A binder at this site must cover nonpolar patches while accommodating the charged and hydrogen-bonding groups scattered among them. The target is the large ribosomal subunit protein eL18 from Methanosphaerula palustris, and the binder is an antibody Fv. All structures here are models, and every effect on binding is predicted from them rather than measured.

Target: MTGRVKKTNPRLTSLITTLKDASRTGEVKIWRDIANRLEASTSAHAEVNISKINRYAAEGETILVPGKVLGSGMLNQSVRVAALNFSESAVSKIAKAQGTCMTIEELLANNPKGSRVRILR

Starting design: VH: QVQLVQSGAEVKKPGASVKVSCKASGYTFTDYFMHWVRQAPGQGLEWMGYIIPFFGLTKYAQNFQDRVTMTRDTSISTAYMELSRLRSDDTAVYYCARREPGPGYISGFAYWGQGTTVTVSS VL: DIVMSQSPSSLSASVGDRVTITCKSSQSLNGGNFGPNYVAWYQQKPGKSPKLLIYWTDKRASGVPDRFSGSGSGTDFTLTISSLQPEDFATYYCQQGFFESTFGQGTKLEIK

Backbone model:
Amino acid sequence: MTGRVKKTNPRLTSLITTLKDASRTGEVKIWRDIANRLEASTSAHAEVNISKINRYAAEGETILVPGKVLGSGMLNQSVRVAALNFSESAVSKIAKAQGTCMTIEELLANNPKGSRVRILR
Amino acid sequence: QVQLVQSGAEVKKPGASVKVSCKASGYTFTDYFMHWVRQAPGQGLEWMGYIIPFFGLTKYAQNFQDRVTMTRDTSISTAYMELSRLRSDDTAVYYCARREPGPGYISGFAYWGQGTTVTVSS
Amino acid sequence: DIVMSQSPSSLSASVGDRVTITCKSSQSLNGGNFGPNYVAWYQQKPGKSPKLLIYWTDKRASGVPDRFSGSGSGTDFTLTISSLQPEDFATYYCQQGFFESTFGQGTKLEIK
Repeated sequence: MTGRVKKTNPRLTSLITTLKDASRTGEVKIWRDIANRLEASTSAHAEVNISKINRYAAEGETILVPGKVLGSGMLNQSVRVAALNFSESAVSKIAKAQGTCMTIEELLANNPKGSRVRILR
Repeated sequence: QVQLVQSGAEVKKPGASVKVSCKASGYTFTDYFMHWVRQAPGQGLEWMGYIIPFFGLTKYAQNFQDRVTMTRDTSISTAYMELSRLRSDDTAVYYCARREPGPGYISGFAYWGQGTTVTVSS
Repeated sequence: DIVMSQSPSSLSASVGDRVTITCKSSQSLNGGNFGPNYVAWYQQKPGKSPKLLIYWTDKRASGVPDRFSGSGSGTDFTLTISSLQPEDFATYYCQQGFFESTFGQGTKLEIK
């Protein structure tokens, strides 16, 4: 991923660096993949609606969106979702379904092995 | 019932090293970063760095880069911070600290050790 | 490293007053379209470990009274205590960052 756009956002720079370090040290490929996706320009970051999450969610998995979760659609199951950001309606719908919202930073901090994580974009 | 219990006070001479321990209980030690923060008498809080216990991966504040070493022993759920080449202005209370987990809203440092006073004097 | 410049360094106020403490970061902390700013506020009383009040710029930690509120974006962040109580005598610190962190230098609040 050489030649990617440099990020000036301190939050994003810190996250990308930490993901790369964790991937290298722990040999956890998912963190490198996410770091590479986040290094892309902002327009290339994922934007995933609730309906897509509902369609692809599987029990025991955490959905990782390398971008923003939007609130369009219906959610009829409990889900665990990590992303850079969530719309207010997405947070509300996930909470009403007894699910969990978290940031990618939180996911790395609480699941450094990357166990049972599915990337959705 | 998360608890962070630190080792006792230390008195050191300039040029020596100090190693402070932080024993964690009430949670899975390897699932969370452990941070170290110090506070000189009458001064503010100064972040020193963190360790990711699962990996042993560390990141240090620039001011401490050459003098601090953070390690852990996962078999006893204990983190360590060692500061070398001590000076009198390293006299401080040293804290370990951990963030609180939470759905969608990971917090700041919600859990702190009781602090370890390190006094550096001739 | 990002510097957090906190002001004022000290202040005195009466019970019932509204108090505002500010922090200014050396770089913009905007998440832009990426979401939250990792800015937190702490209260520390003499001889005690710091206590988390606010995280993610404007979210109250568990058990924190609703007279404490946080706000801000970009480089400017504030802690507001809407009606001071006697137990609010303490030093207050801002903090930025999730992995790497920096603290403001503190604001000593005296109530009288």

Numbering runs sequentially along each chain. Antibody residues are labelled heavy or light; unlabelled residues belong to the target. Each mutant is made from, and compared with, the incumbent, the best design so far.

## Mutant 1

Heavy Gly104→Val replaces a glycine whose backbone hydrogen-bonds to Cys101, and light Phe98→Ser removes a ring lying against Glu105, Glu106 and Ala109. The pair is computed to be strongly unfavorable and is discarded. No reliable pose emerges, so contacts cannot explain the loss.

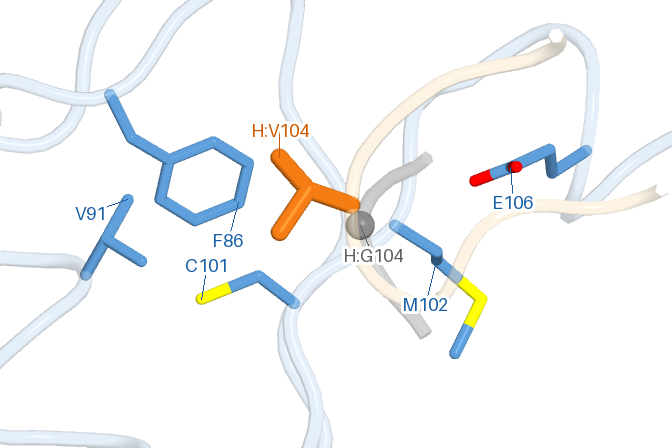
Heavy Gly104→Val near Cys101, Met102 and Glu106, with the old residue gray, the new orange and the target's residues blue. Only one of the repeated predictions is pictured each time, with dashes for its possible hydrogen bonds; a bond that most other predictions lack is treated as absent in the text.

## Mutant 2

Light Phe34→Trp enlarges a ring touching Asn9, Leu12, Thr42, His45 and Leu84, while light Phe98→Asn changes the contact with Glu105, Glu106 and Ala109. The computed effect is about neutral, and the incumbent stays. The tryptophan moves toward Glu47 and Lys68, and the asparagine hydrogen-bonds to Ser14 and Glu105. New contacts may simply offset lost ones.

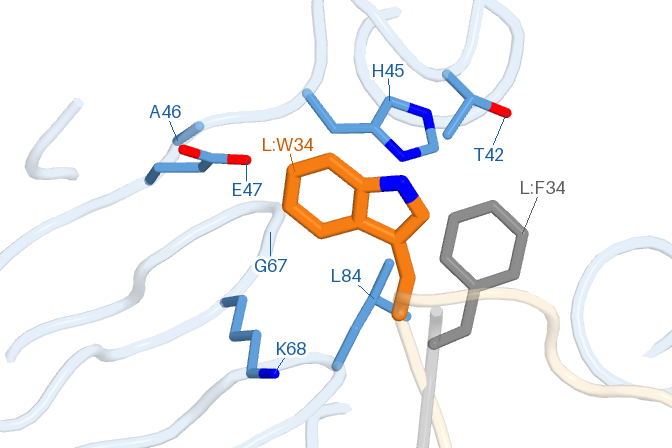
Light Phe34→Trp with Thr42, His45, Glu47, Lys68 and Leu84.

## Mutant 3

Heavy Phe55→Thr removes a ring from Ala22, Gly26, Val28 and Pro112. Heavy Leu57→Lys alters packing against Asp21 and Thr25, and light Ser28→Phe changes a glancing contact with Pro10. This set is computed to be unfavorable and is dropped. The threonine meets Arg24, but the lysine only grazes Asp21, as the phenylalanine does Pro10. Lost packing is a plausible cost, and a nearby opposite charge does not guarantee a salt bridge.

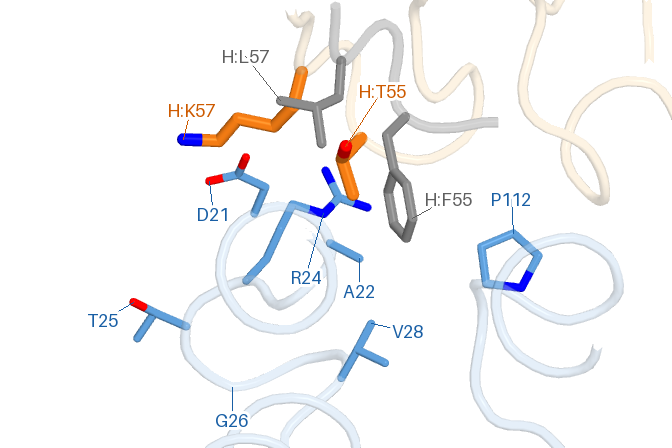
Heavy Phe55→Thr and Leu57→Lys with Asp21, Ala22, Arg24 and Thr25.

## Mutant 4

Heavy Asp31→Asn neutralizes a residue brushing Ala109 and Asn110, and light Gly31→Glu adds a side chain where there is no steady contact. Computed to be favorable, this mutant becomes the incumbent. The asparagine remains peripheral, while the glutamate hydrogen-bonds to Thr8. That bond may help, although the replacements are not separated. The gain comes despite loss of the heavy Gly104 backbone bond.

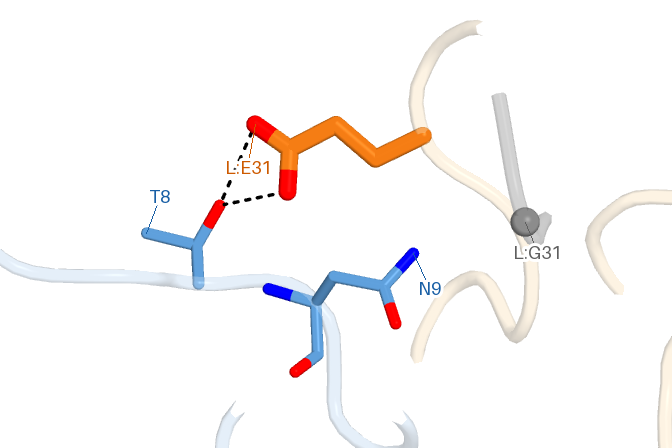
Light Gly31→Glu with Thr8 and Asn9, the old binder overlaid on the new pose.

## Mutant 5

Light Leu29→Tyr replaces a residue skimming Asn9 and Pro10, and light Pro36→Arg replaces one currently without steady contact. The result is computed to be probably unfavorable, so neither is kept. The tyrosine rests against Asn9 and Pro10, and the arginine hydrogen-bonds to Asn85 and the Phe86 backbone. However, the pose shifts and heavy Ile106 loses Glu106, which may outweigh these gains.

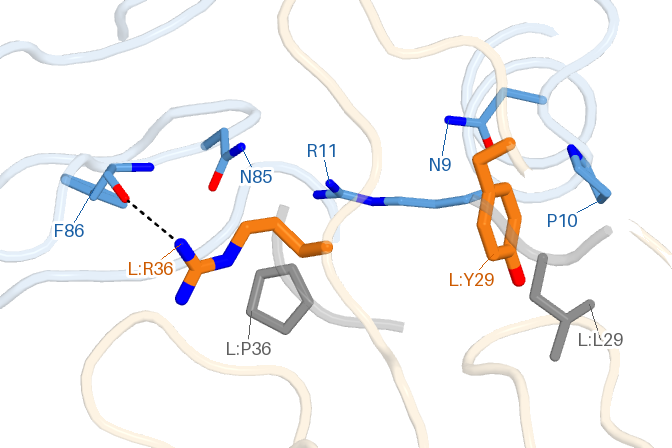
Light Pro36→Arg and Leu29→Tyr with Asn9, Pro10, Asn85 and Phe86.

## Mutant 6

Heavy Leu57→Asn changes the residue lying against Asp21 and Thr25. It comes with heavy Gly104→Ile, loosely adjoining Thr100, Cys101, Met102 and Glu106, and light Asn30→His, grazing Asn9. Together they are computed to be unfavorable, and the incumbent stands. The isoleucine contacts Thr100 and Cys101 and the histidine Asn9, but the new asparagine retains only Thr25. Losing leucine's packing or glycine's backbone freedom could be responsible.

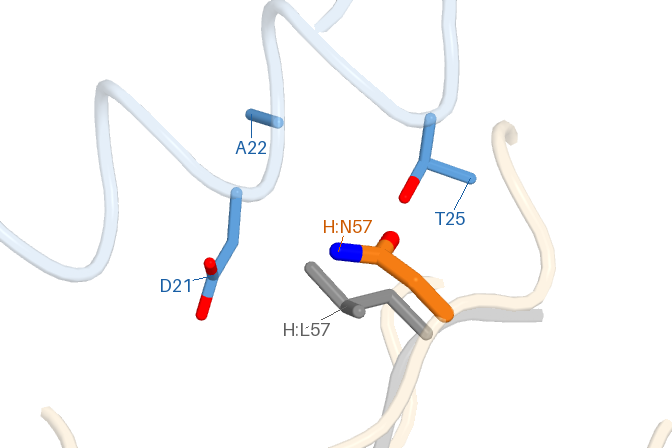
Heavy Leu57→Asn with Asp21, Ala22 and Thr25.

## Mutant 7

Heavy Phe55→Ser removes the ring spanning Ala22, Thr25, Gly26, Val28 and Pro112. Heavy Lys59→Ser and light Asn30→His alter faint contacts with Thr17 and Asn9, respectively. Little change is computed, and none is retained. Heavy Ser55 hydrogen-bonds to Thr25, while the other two make little or no contact. In the shifted pose, heavy Phe54 covers Gly26 and Val28, perhaps compensating for its neighbor.

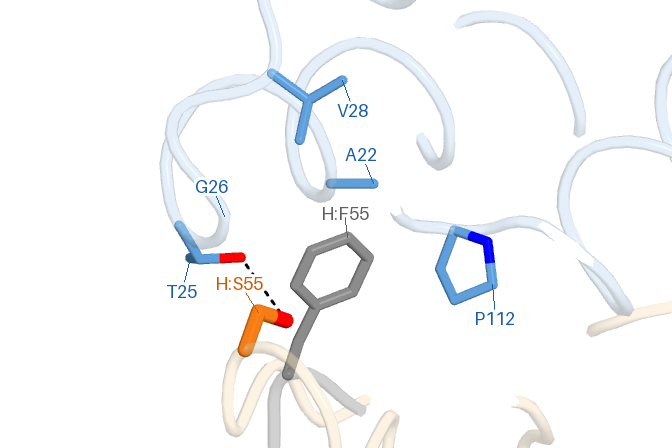
Heavy Phe55→Ser with Ala22, Thr25, Gly26, Val28 and Pro112.

## Mutant 8

Three marginal contacts change: heavy Tyr50→Thr near Thr18, heavy Tyr105→Phe near Val91, Cys101 and Glu106, and light Asn33→His near Asn85. The combination is computed to be favorable and is carried forward. The phenylalanine settles against Phe86, Val91 and Thr103, whereas the threonine has no steady partner and the histidine only brushes Asn85. Removing a hydroxyl plausibly suits this largely nonpolar patch, though no replacement is isolated.

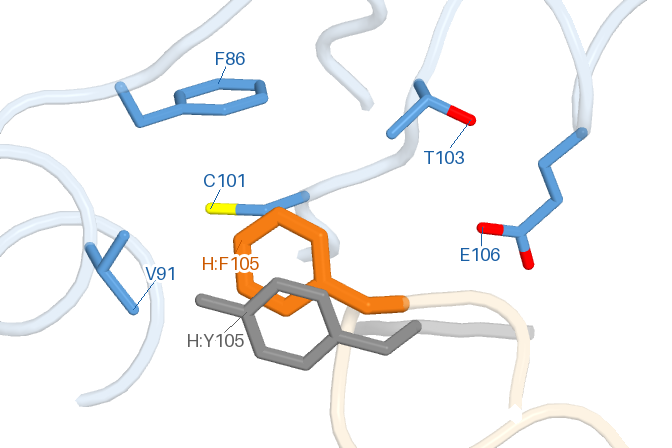
Heavy Tyr105→Phe with Phe86, Val91 and Thr103.

## Mutant 9

Heavy Asn31→Trp enlarges a residue at the edge of Ala109 and Asn110, and light Glu31→Gln neutralizes one now resting on Asn9. The computed outcome is unfavorable, leaving the incumbent in place. The tryptophan covers Asn110, Asn111 and Pro112, but the glutamine disengages. The added surface may not repay the lost light-chain contacts.

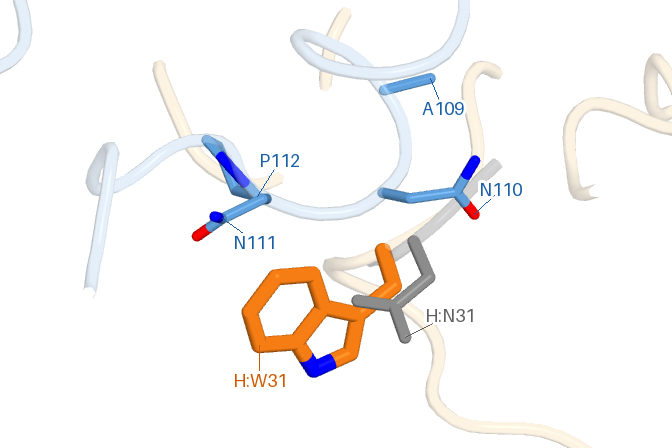
Heavy Asn31→Trp with Ala109, Asn110, Asn111 and Pro112.

## Mutant 10

Heavy Phe33→Met replaces a ring on Ala109, and heavy Phe55→Ala removes one from Ala22, Gly26, Leu108 and Pro112. This pair is computed to be roughly neutral and is not adopted. The methionine keeps Ala109, and the alanine touches Thr25. Neither ring appears indispensable, possibly because new hydrogen bonds elsewhere compensate.

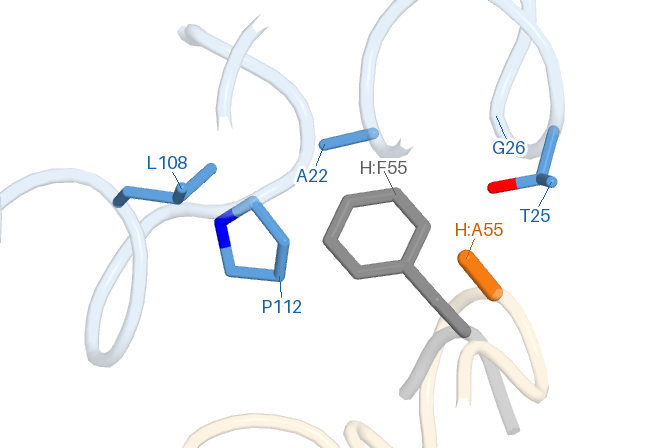
Heavy Phe55→Ala with Ala22, Thr25, Leu108 and Pro112.

## Mutant 11

Light Leu29→Tyr, at the loose contact with Asn9 and Pro10, now accompanies light Phe34→Leu, whose old ring touches Asn9, Leu12, His45 and Leu84. The change is computed to be favorable, giving a new incumbent. The tyrosine lies against Pro10 and Arg11 and makes a backbone hydrogen bond to Asn9. The leucine preserves Asn9, Leu12, Leu84 and a backbone bond to Arg11, while light His33 takes over His45. The loop seems to fit better as a whole; comparison with mutant 5 suggests that the tyrosine's companion matters.

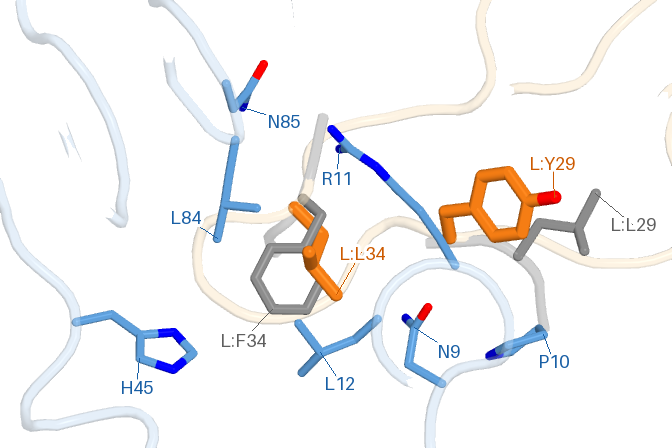
Light Phe34→Leu and Leu29→Tyr with Asn9, Pro10, Arg11, Leu12 and Leu84.

## Mutant 12

Heavy Phe105→Lys replaces a ring now touching Phe86, Met102 and Glu106, and light Tyr29→Leu removes the ring on Pro10 and Arg11. These are computed to be unfavorable together and are set aside. The lysine finds no steady partner, and the leucine keeps only the backbone bond to Asn9. Lost packing at either position could explain the result.

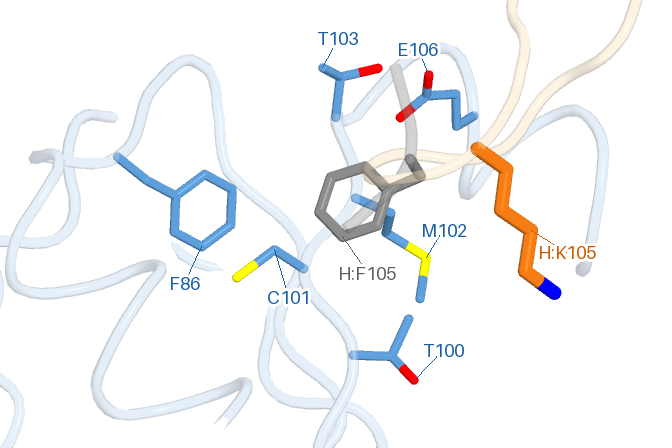
Heavy Phe105→Lys with Phe86, Met102 and Glu106.

## Mutant 13

Heavy Phe55→Lys alters contacts with Ala22, Thr25, Gly26, Leu108 and Pro112. Heavy Phe105→Tyr restores a hydroxyl beside Phe86, Met102 and Glu106, and light Leu34→Phe restores bulk at Asn9, Leu12 and Leu84. The incumbent remains, since the computed effect is unfavorable. The pose shifts: the lysine retains Thr25 and Gly26, the tyrosine makes only a backbone bond to Glu106, and the phenylalanine moves toward Lys68 and Phe86. Disruption of several nonpolar contacts is the likely cost.

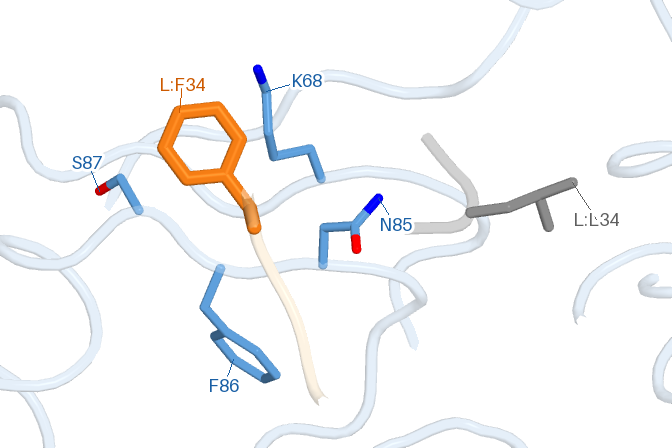
Light Leu34→Phe with Lys68, Asn85, Phe86 and Ser87, the old binder overlaid on the new pose.

## Mutant 14

Heavy Phe55→His puts a more polar ring on the patch around Ala22 and Pro112, and heavy Gly104→Trp enlarges a residue scarcely reaching Cys101. The mutant is computed to be strongly unfavorable and is rejected. The histidine keeps only Pro112, while the tryptophan contacts Glu88 and Val91 and hydrogen-bonds to Asn85. The pose shifts and heavy Phe105 loses Met102, suggesting that the added bulk displaces useful contacts.

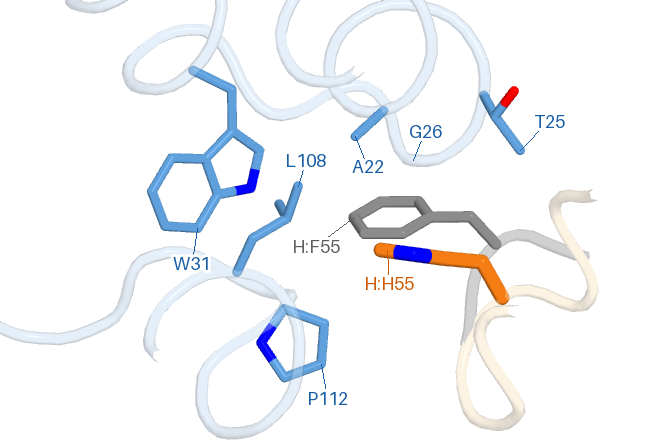
Heavy Phe55→His with Ala22, Thr25, Leu108 and Pro112.

## What the predictions favor

The best design is mutant 11, computed to be far more favorable than the start, with a confidently modelled interface. It carries heavy Asn31, Thr50 and Phe105, and light Tyr29, Glu31, His33 and Leu34.

Final design: VH: QVQLVQSGAEVKKPGASVKVSCKASGYTFTNYFMHWVRQAPGQGLEWMGTIIPFFGLTKYAQNFQDRVTMTRDTSISTAYMELSRLRSDDTAVYYCARREPGPGFISGFAYWGQGTTVTVSS VL: DIVMSQSPSSLSASVGDRVTITCKSSQSYNEGHLGPNYVAWYQQKPGKSPKLLIYWTDKRASGVPDRFSGSGSGTDFTLTISSLQPEDFATYYCQQGFFESTFGQGTKLEIK

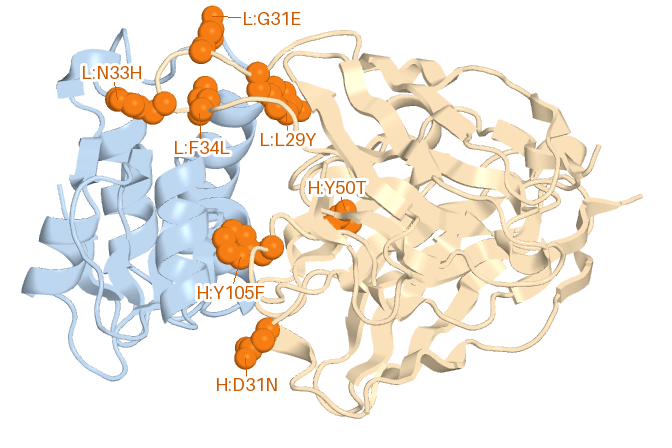
The final complex, with the target pale blue, the binder pale orange and side chains that differ from the start as orange spheres.

Because replacements always come in groups, individual preferences are inferences. The predictions favor a nonpolar ring at heavy 105 against Phe86 and Met102, leucine at light 34 against Leu12 and Leu84, and, alongside it, tyrosine at light 29 over Pro10 and Arg11. Polar partners complement this packing: light Glu31 hydrogen-bonds to Asn9, and light His33 to Glu47. Heavy Phe54 and Ile106 and light Phe99 and Glu100 also carry the modelled interface, but alternatives there are untested.

The predictions also favor keeping glycine at heavy 104 and leucine at heavy 57, since every mutant altering either fares worse. Heavy 55 can accept alanine or serine in some combinations, without predicted gain. They disfavor lysine or tyrosine at heavy 105, and bulky additions that win new contacts at the expense of established ones.